The target is bacterial DNA primase, possibly a single domain of it: MKNFDNNFIQRIKDSLPIEQVIGAYVPLKKKGRSFWACCPFHQEKTPSFSVSPDKGFYHCFGCNESGDIVSFVEKNG

The starting nanobody, numbered sequentially along the chain: QVQLVESGGGLVQAGGSLRLSCAASGYDLNRYVIGWFRQAPGKEREGVAAMDMSGGNTLYADSVKGRFTISRDKGKNTVYLQMDSLKPEDTATYYCAAMMILRITPENVQWGQGTQVTVSS

A model of the two together, with the target as the first chain:
């Protein structure tokens, strides 16, 4: 069971950009250097959920939920 | 949740080529990373190549970089490993692996049955 290369699995995790991970679950639309959608953490009709590839952060301007890729995985994983 | 069927293994002389196929089936495959691992007798199963199914990002082990290429059919759920310039040290059982993008941990990897690749000198 534990006779395999955990380093490669960690490299896979580290290679995924935040917009790729979030985009698999949230229909992101690129707007400039950021991606936007309706927030997955609360109900809304206006896109206020922002994902910044440059900063590695998401932030919802509606409910103030924010975090990095690790935070997103923990909340949705 | 994901079913994986490998094919394409065989015996090949050093310097030769093979193409492995992994037919994947299941819901929401675009939420997965599909990859290849290999295991020689007495050794750890090691990562070879991986591809996220939504964005097409690829990752390779240093030992195969420039010789192996992971790819997929657009619109089909088949992932390929093109293996060129094969060496005897590439001899192993090759396993297709699926990892949900939010659960990339060793215990959550879904494995195929494996296909044998033997490279003779």
């Amino acid at each position: 069971m534990k006779n395999f290369d955990n380093n490669f699995i960690q490299r896979i995790k580290d290679s995924l950009p935040i917009e790729q991970v979030i985009g698999a679950y949230v229909p992101l639309k690129k707007k400039g250097r950021s991606f936007w959608a309706c927030c997955p953490f609360h109900q809304e009709k206006t896109p206020s959920f922002s994902v910044s590839p440059d900063k590695g952060f998401y932030h919802c301007f509606g409910c103030n939920e924010s975090g990095d890729i690790v935070s997103f995985v923990e909340k949705n994983g | 949740q994901v079913q994986l069927v490998e094919s394409g293994g065989g015996l090949v002389q050093a310097g030769g080529s093979l193409r492995l196929s992994c037919a994947a089936s299941g819901y929401d495959l675009n939420r997965y990373v599909i990859g290849w691992f290999r295991q020689a007798p007495g050794k750890e199963r090691e990562g070879v190549a991986a591809m996220d199914m939504s964005g097409g990002n690829t990752l390779y082990a240093d030992s195969v970089k420039g010789r192996f290429t992971i790819s997929r059919d657009k619109g089909k759920n088949t992932v390929y490993l093109q293996m060129d310039s094969l060496k005897p040290e590439d001899t192993a059982t090759y396993y297709c692996a699926a990892m949900m993008i939010l659960r990339i941990t060793p215990e959550n990897v879904q494995w195929g049955q494996g296909t044998q690749v033997t490279v003779s000198s």

All structures and outcomes here were computed, and none was checked by experiment.

## Step 1: I104W

I104, in the binder's CDR3, rested against the target's I12 and K13. With tryptophan there, the design was inferior by the score, so the start remained the current lead. W104 added target L16 and a hydrogen bond to K13, but binder L102 lost target G77. The bulky ring may have displaced the loop.

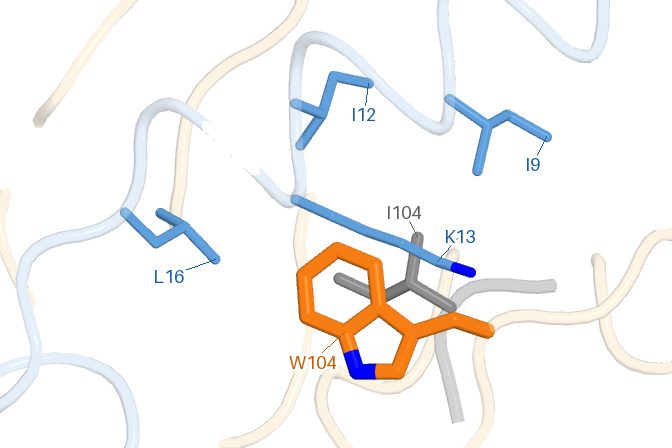
I104W beside target I12, K13 and L16, with the old side chain gray, the new one orange and target residues blue. These views use one predicted model apiece and draw its polar contacts as dashes; the discussion ignores those that don't recur across predictions.

## Step 2: D52I/N57K/P106R

In CDR2, D52 contacted target L16 and hydrogen-bonded to Q20, while N57 grazed P17 and Q20. CDR3's P106 lay on target F4 and I9. The trio proved superior and became the current lead.

I52 kept both neighbors without the hydrogen bond, K57 bonded to the target's S15 backbone and met P17, and R106 retained only F4. Removing a charge beside nonpolar L16 plausibly helped, though no substitution was tested alone.

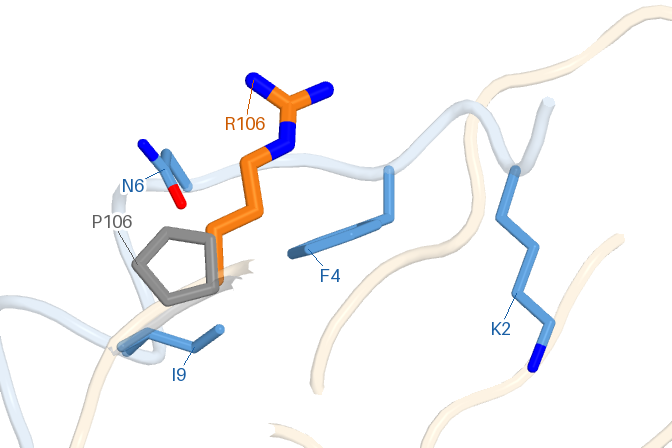
P106R near target F4, N6 and I9.

## Step 3: S54A

CDR2's S54 hydrogen-bonded to the target's Q20 backbone and touched A24. Alanine was far inferior by the score and was dropped. It hardly reached Q20, and binder I101 lost target Y25, suggesting that the serine hydroxyl anchored this edge of the interface.

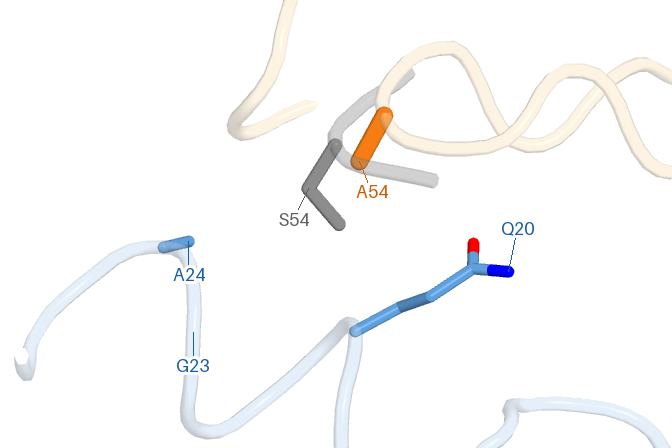
S54A by target Q20, G23 and A24.

## Step 4: N30M/I52Y/R106H

CDR1's N30 skimmed target A24, I52 sat on L16 and Q20, and R106 on F4. The score rated this combination inferior, leaving the lead unchanged.

All three gained hydrogen bonds to the target: M30 to Q20, Y52 to the I12 backbone and H106 to N6. However, binder S54 lost its own bond to Q20, which may have outweighed those gains.

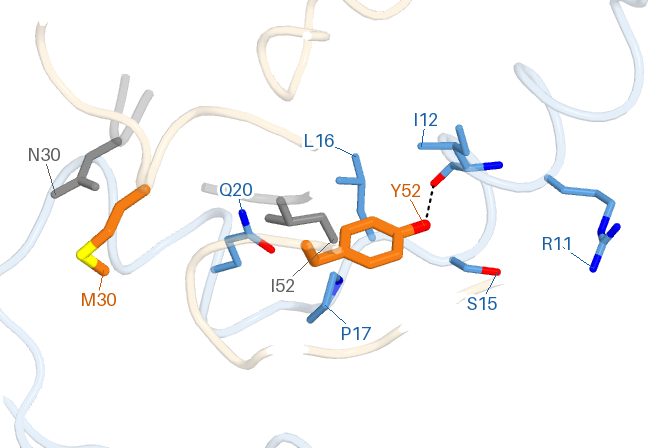
I52Y and N30M around target I12, L16, P17 and Q20.

## Step 5: A50L/I104E/R106Y

CDR2's A50 contacted target F8 and I12, I104 now met K13 and L16, and R106 touched F4. The result was far inferior and was discarded. No reliable binding pose emerged, so crowding at position 50 or a charge on the nonpolar patch at 104 are only guesses.

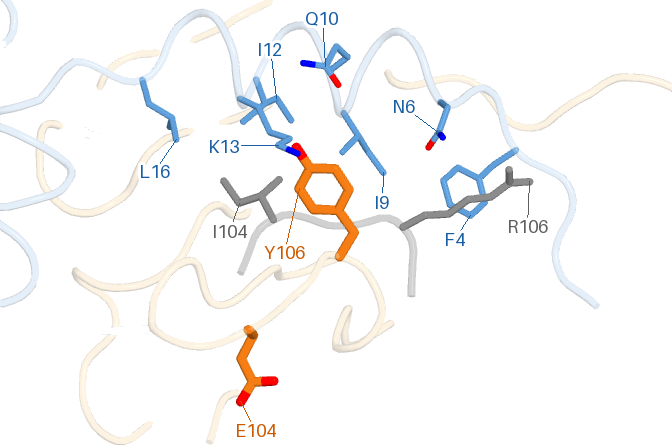
R106Y and I104E overlaid on the earlier design's pose, near target F4, I12 and K13.

## Step 6: L59F/L102I

CDR2's L59 lay against target F8, R11 and I12, and CDR3's L102 against Y25, V73 and N76. Superior by the score, this pair was carried forward. F59 exchanged R11 for S15, while I102 kept Y25 and V73. An aromatic ring probably suited the nonpolar F8/I12 face of the helix, although both changes arrived together.

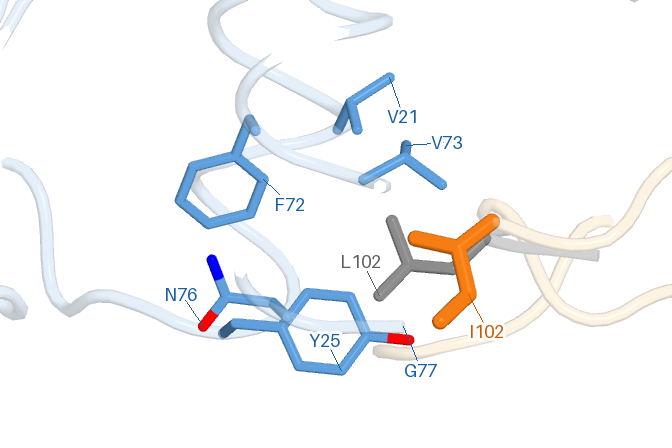
L102I beside target Y25, V73 and N76.

## Step 7: I101W

CDR3's I101 nestled against target V21 and Y25. Tryptophan came out far inferior, and isoleucine stayed. W101 additionally reached target L16 and V73, but binder K57 lost a backbone hydrogen bond to Q20. Fitting the large ring may have shifted CDR2.

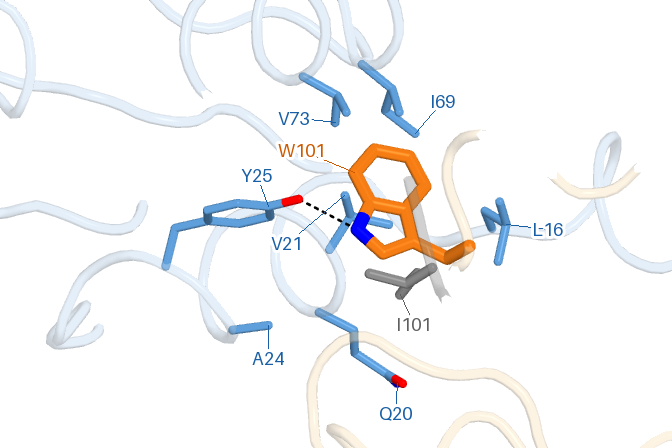
I101W among target L16, V21, Y25 and V73.

## Step 8: G55V/I102M/I104R

CDR2's G55 brushed target Q20, I102 covered Y25 and V73, and I104 met I12 and K13. By the score, the variant was far inferior, so the lead held. The complex could not be modelled with confidence. Valine might have strained the glycine turn, or arginine might have been repelled by target K13.

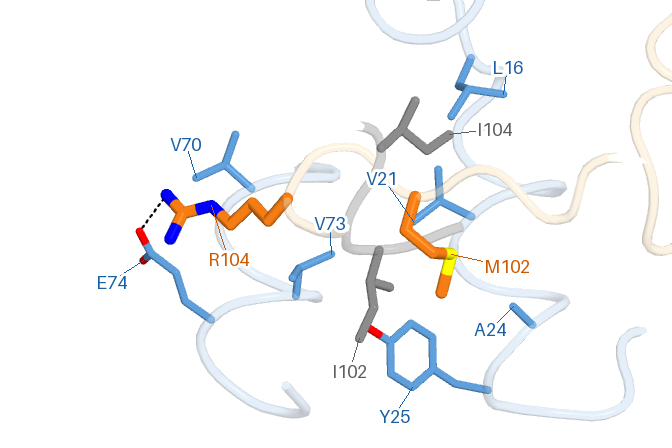
I102M and I104R near target L16, Y25 and V73.

## Step 9: N30I

N30 made only glancing contact with target A24. Isoleucine was superior and joined the current lead. It touched A24 just as lightly, so its own contacts did not explain the gain. The effect may have been indirect, since binder R31 gained a hydrogen bond to the A24 backbone and I101 reached target L16.

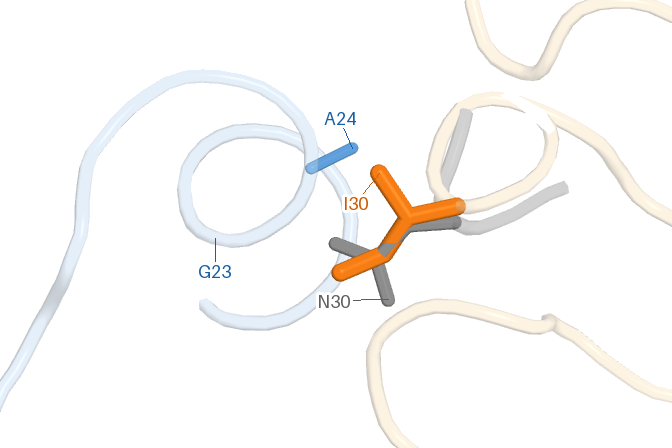
N30I next to target G23 and A24.

## Step 10: I102L

I102 leaned on target Y25 and V73. Restoring leucine left the score about level, and I102 was retained. Leucine made the same contacts, so either isomer apparently fitted. This also pointed to L59F as the useful half of step 6.

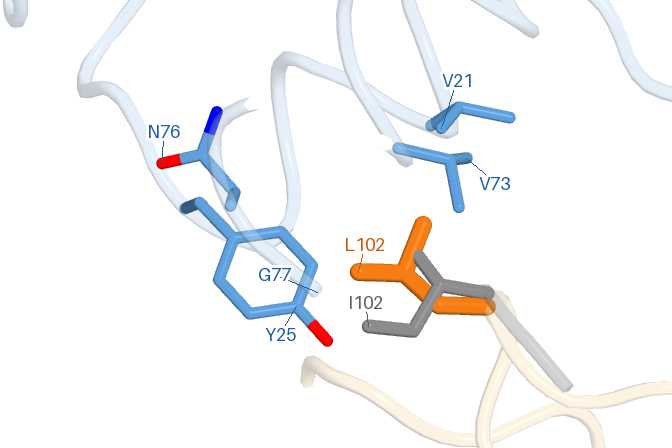
I102L alongside target Y25 and V73.

## Step 11: F59Y

F59 contacted target F8, I12 and S15. The score judged tyrosine superior, making this the current lead. Y59 stayed on F8 and I12 and hydrogen-bonded to the S15 backbone. Its hydroxyl likely supplied a polar anchor while the ring preserved the nonpolar packing.

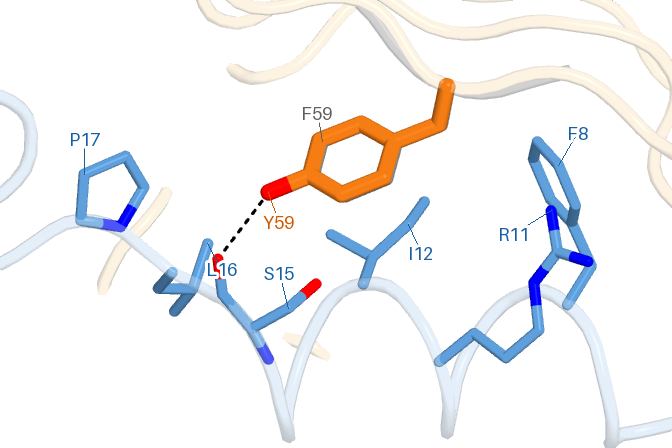
F59Y against target F8, I12 and S15.

## Step 12: I52L

I52 now rested on target P17 and Q20. Leucine was far inferior and was rejected. It traded P17 for L16, and binder K57 lost its bond to the target's S15 backbone. Isoleucine's branching close to the backbone may have held CDR2 in a more suitable shape.

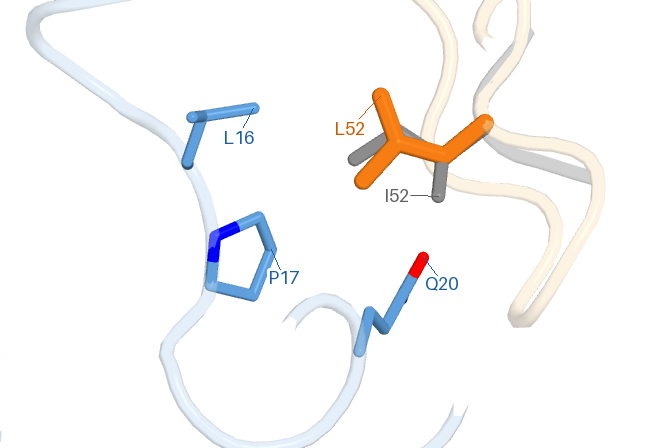
I52L near target L16, P17 and Q20.

## Step 13: K57R

K57 touched target P17 and hydrogen-bonded to S15 and Q20. Arginine was comparable by the score, so lysine remained. R57 kept the P17 and Q20 contacts but lost the S15 bond, which was evidently dispensable with arginine here.

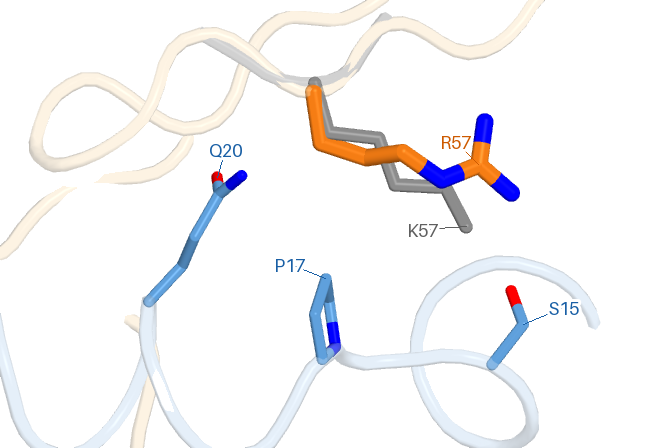
K57R by target S15, P17 and Q20.

## Step 14: G55P/I101T

G55's backbone hydrogen-bonded to target Q20, while I101 contacted L16 and V21. This pair was far inferior and went no further. There was no dependable pose to inspect. Proline lacks a backbone NH and threonine offers less nonpolar surface, so either could have been responsible.

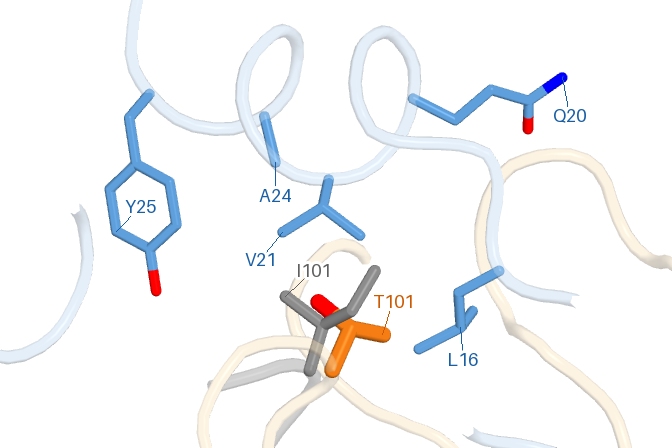
I101T near target L16, V21 and Y25.

## Step 15: S54L/Y59N

S54 bonded to the target's Q20 backbone and touched A24, while Y59 covered F8 and I12 and bonded to S15. The score placed the variant far below the lead, which stood. Its placement on the target was uncertain, perhaps because both hydroxyl anchors and an aromatic ring disappeared at once.

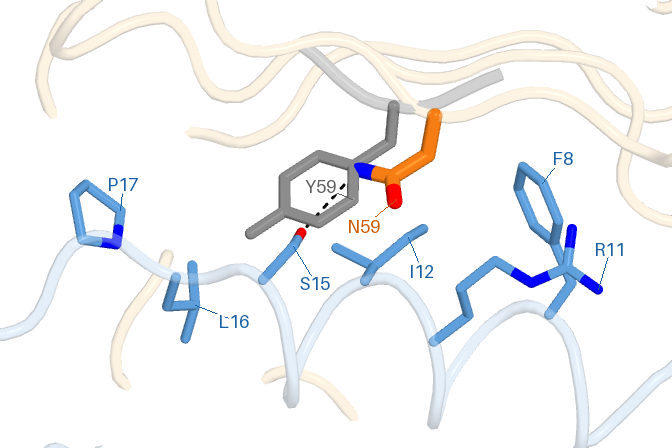
Y59N near target F8, I12 and S15.

## Step 16: Y59L

Y59 spanned target F8, I12 and S15. Returning to leucine was far inferior by the score, and tyrosine was kept. L59 touched R11 and I12 but lost F8 and the S15 bond, supporting the inference that both ring and hydroxyl mattered.

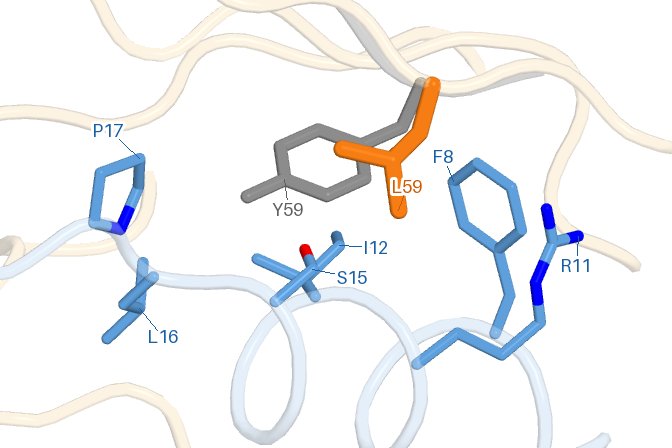
Y59L beside target F8, R11, I12 and S15.

## The resulting design

The best design came from step 11 and carried N30I/D52I/N57K/L59Y/L102I/P106R. It was far superior to the start by the score, with a confidently predicted interface.

Its sequence: QVQLVESGGGLVQAGGSLRLSCAASGYDLIRYVIGWFRQAPGKEREGVAAMIMSGGKTYYADSVKGRFTISRDKGKNTVYLQMDSLKPEDTATYYCAAMMIIRITRENVQWGQGTQVTVSS

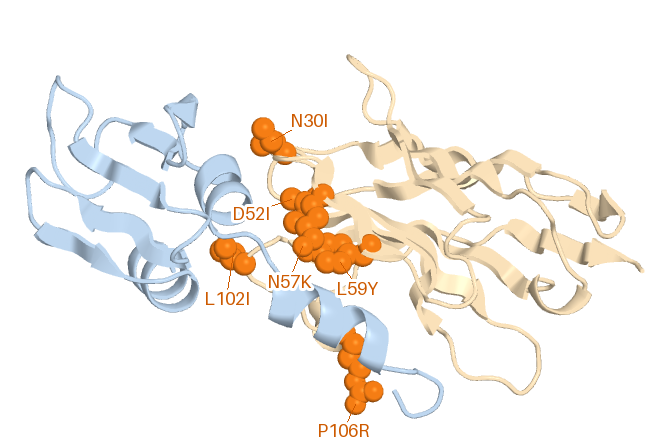
The whole final complex, with the target pale blue, the binder pale orange and side chains that differ from the start as orange spheres.

## What this target wants from a binder

The predictions favor nonpolar packing along the target's helices, secured by hydrogen bonds to its backbone. In CDR2, that means tyrosine at 59 over target F8, I12 and S15, serine at 54 bonding to Q20, isoleucine at 52 against P17, and lysine or arginine at 57.

In CDR3, they favor medium-sized aliphatic residues: I101 on target L16 and V21, isoleucine or leucine at 102 on Y25 and V73, and I104 on I12 and K13. Isoleucine at CDR1 position 30 also helped, apparently indirectly. Binder framework residues F37, R45 and W111 covered target F4, and D62 formed a salt bridge with R11, but none was varied.

The predictions disfavor tryptophan at 101 or 104, leucine at 52 or 59, and alanine at 54. Replacing G55 or putting a charge at 104 also looked risky, although those were tested only in combinations. Added contacts repeatedly failed to improve the predicted interface when existing ones were lost elsewhere.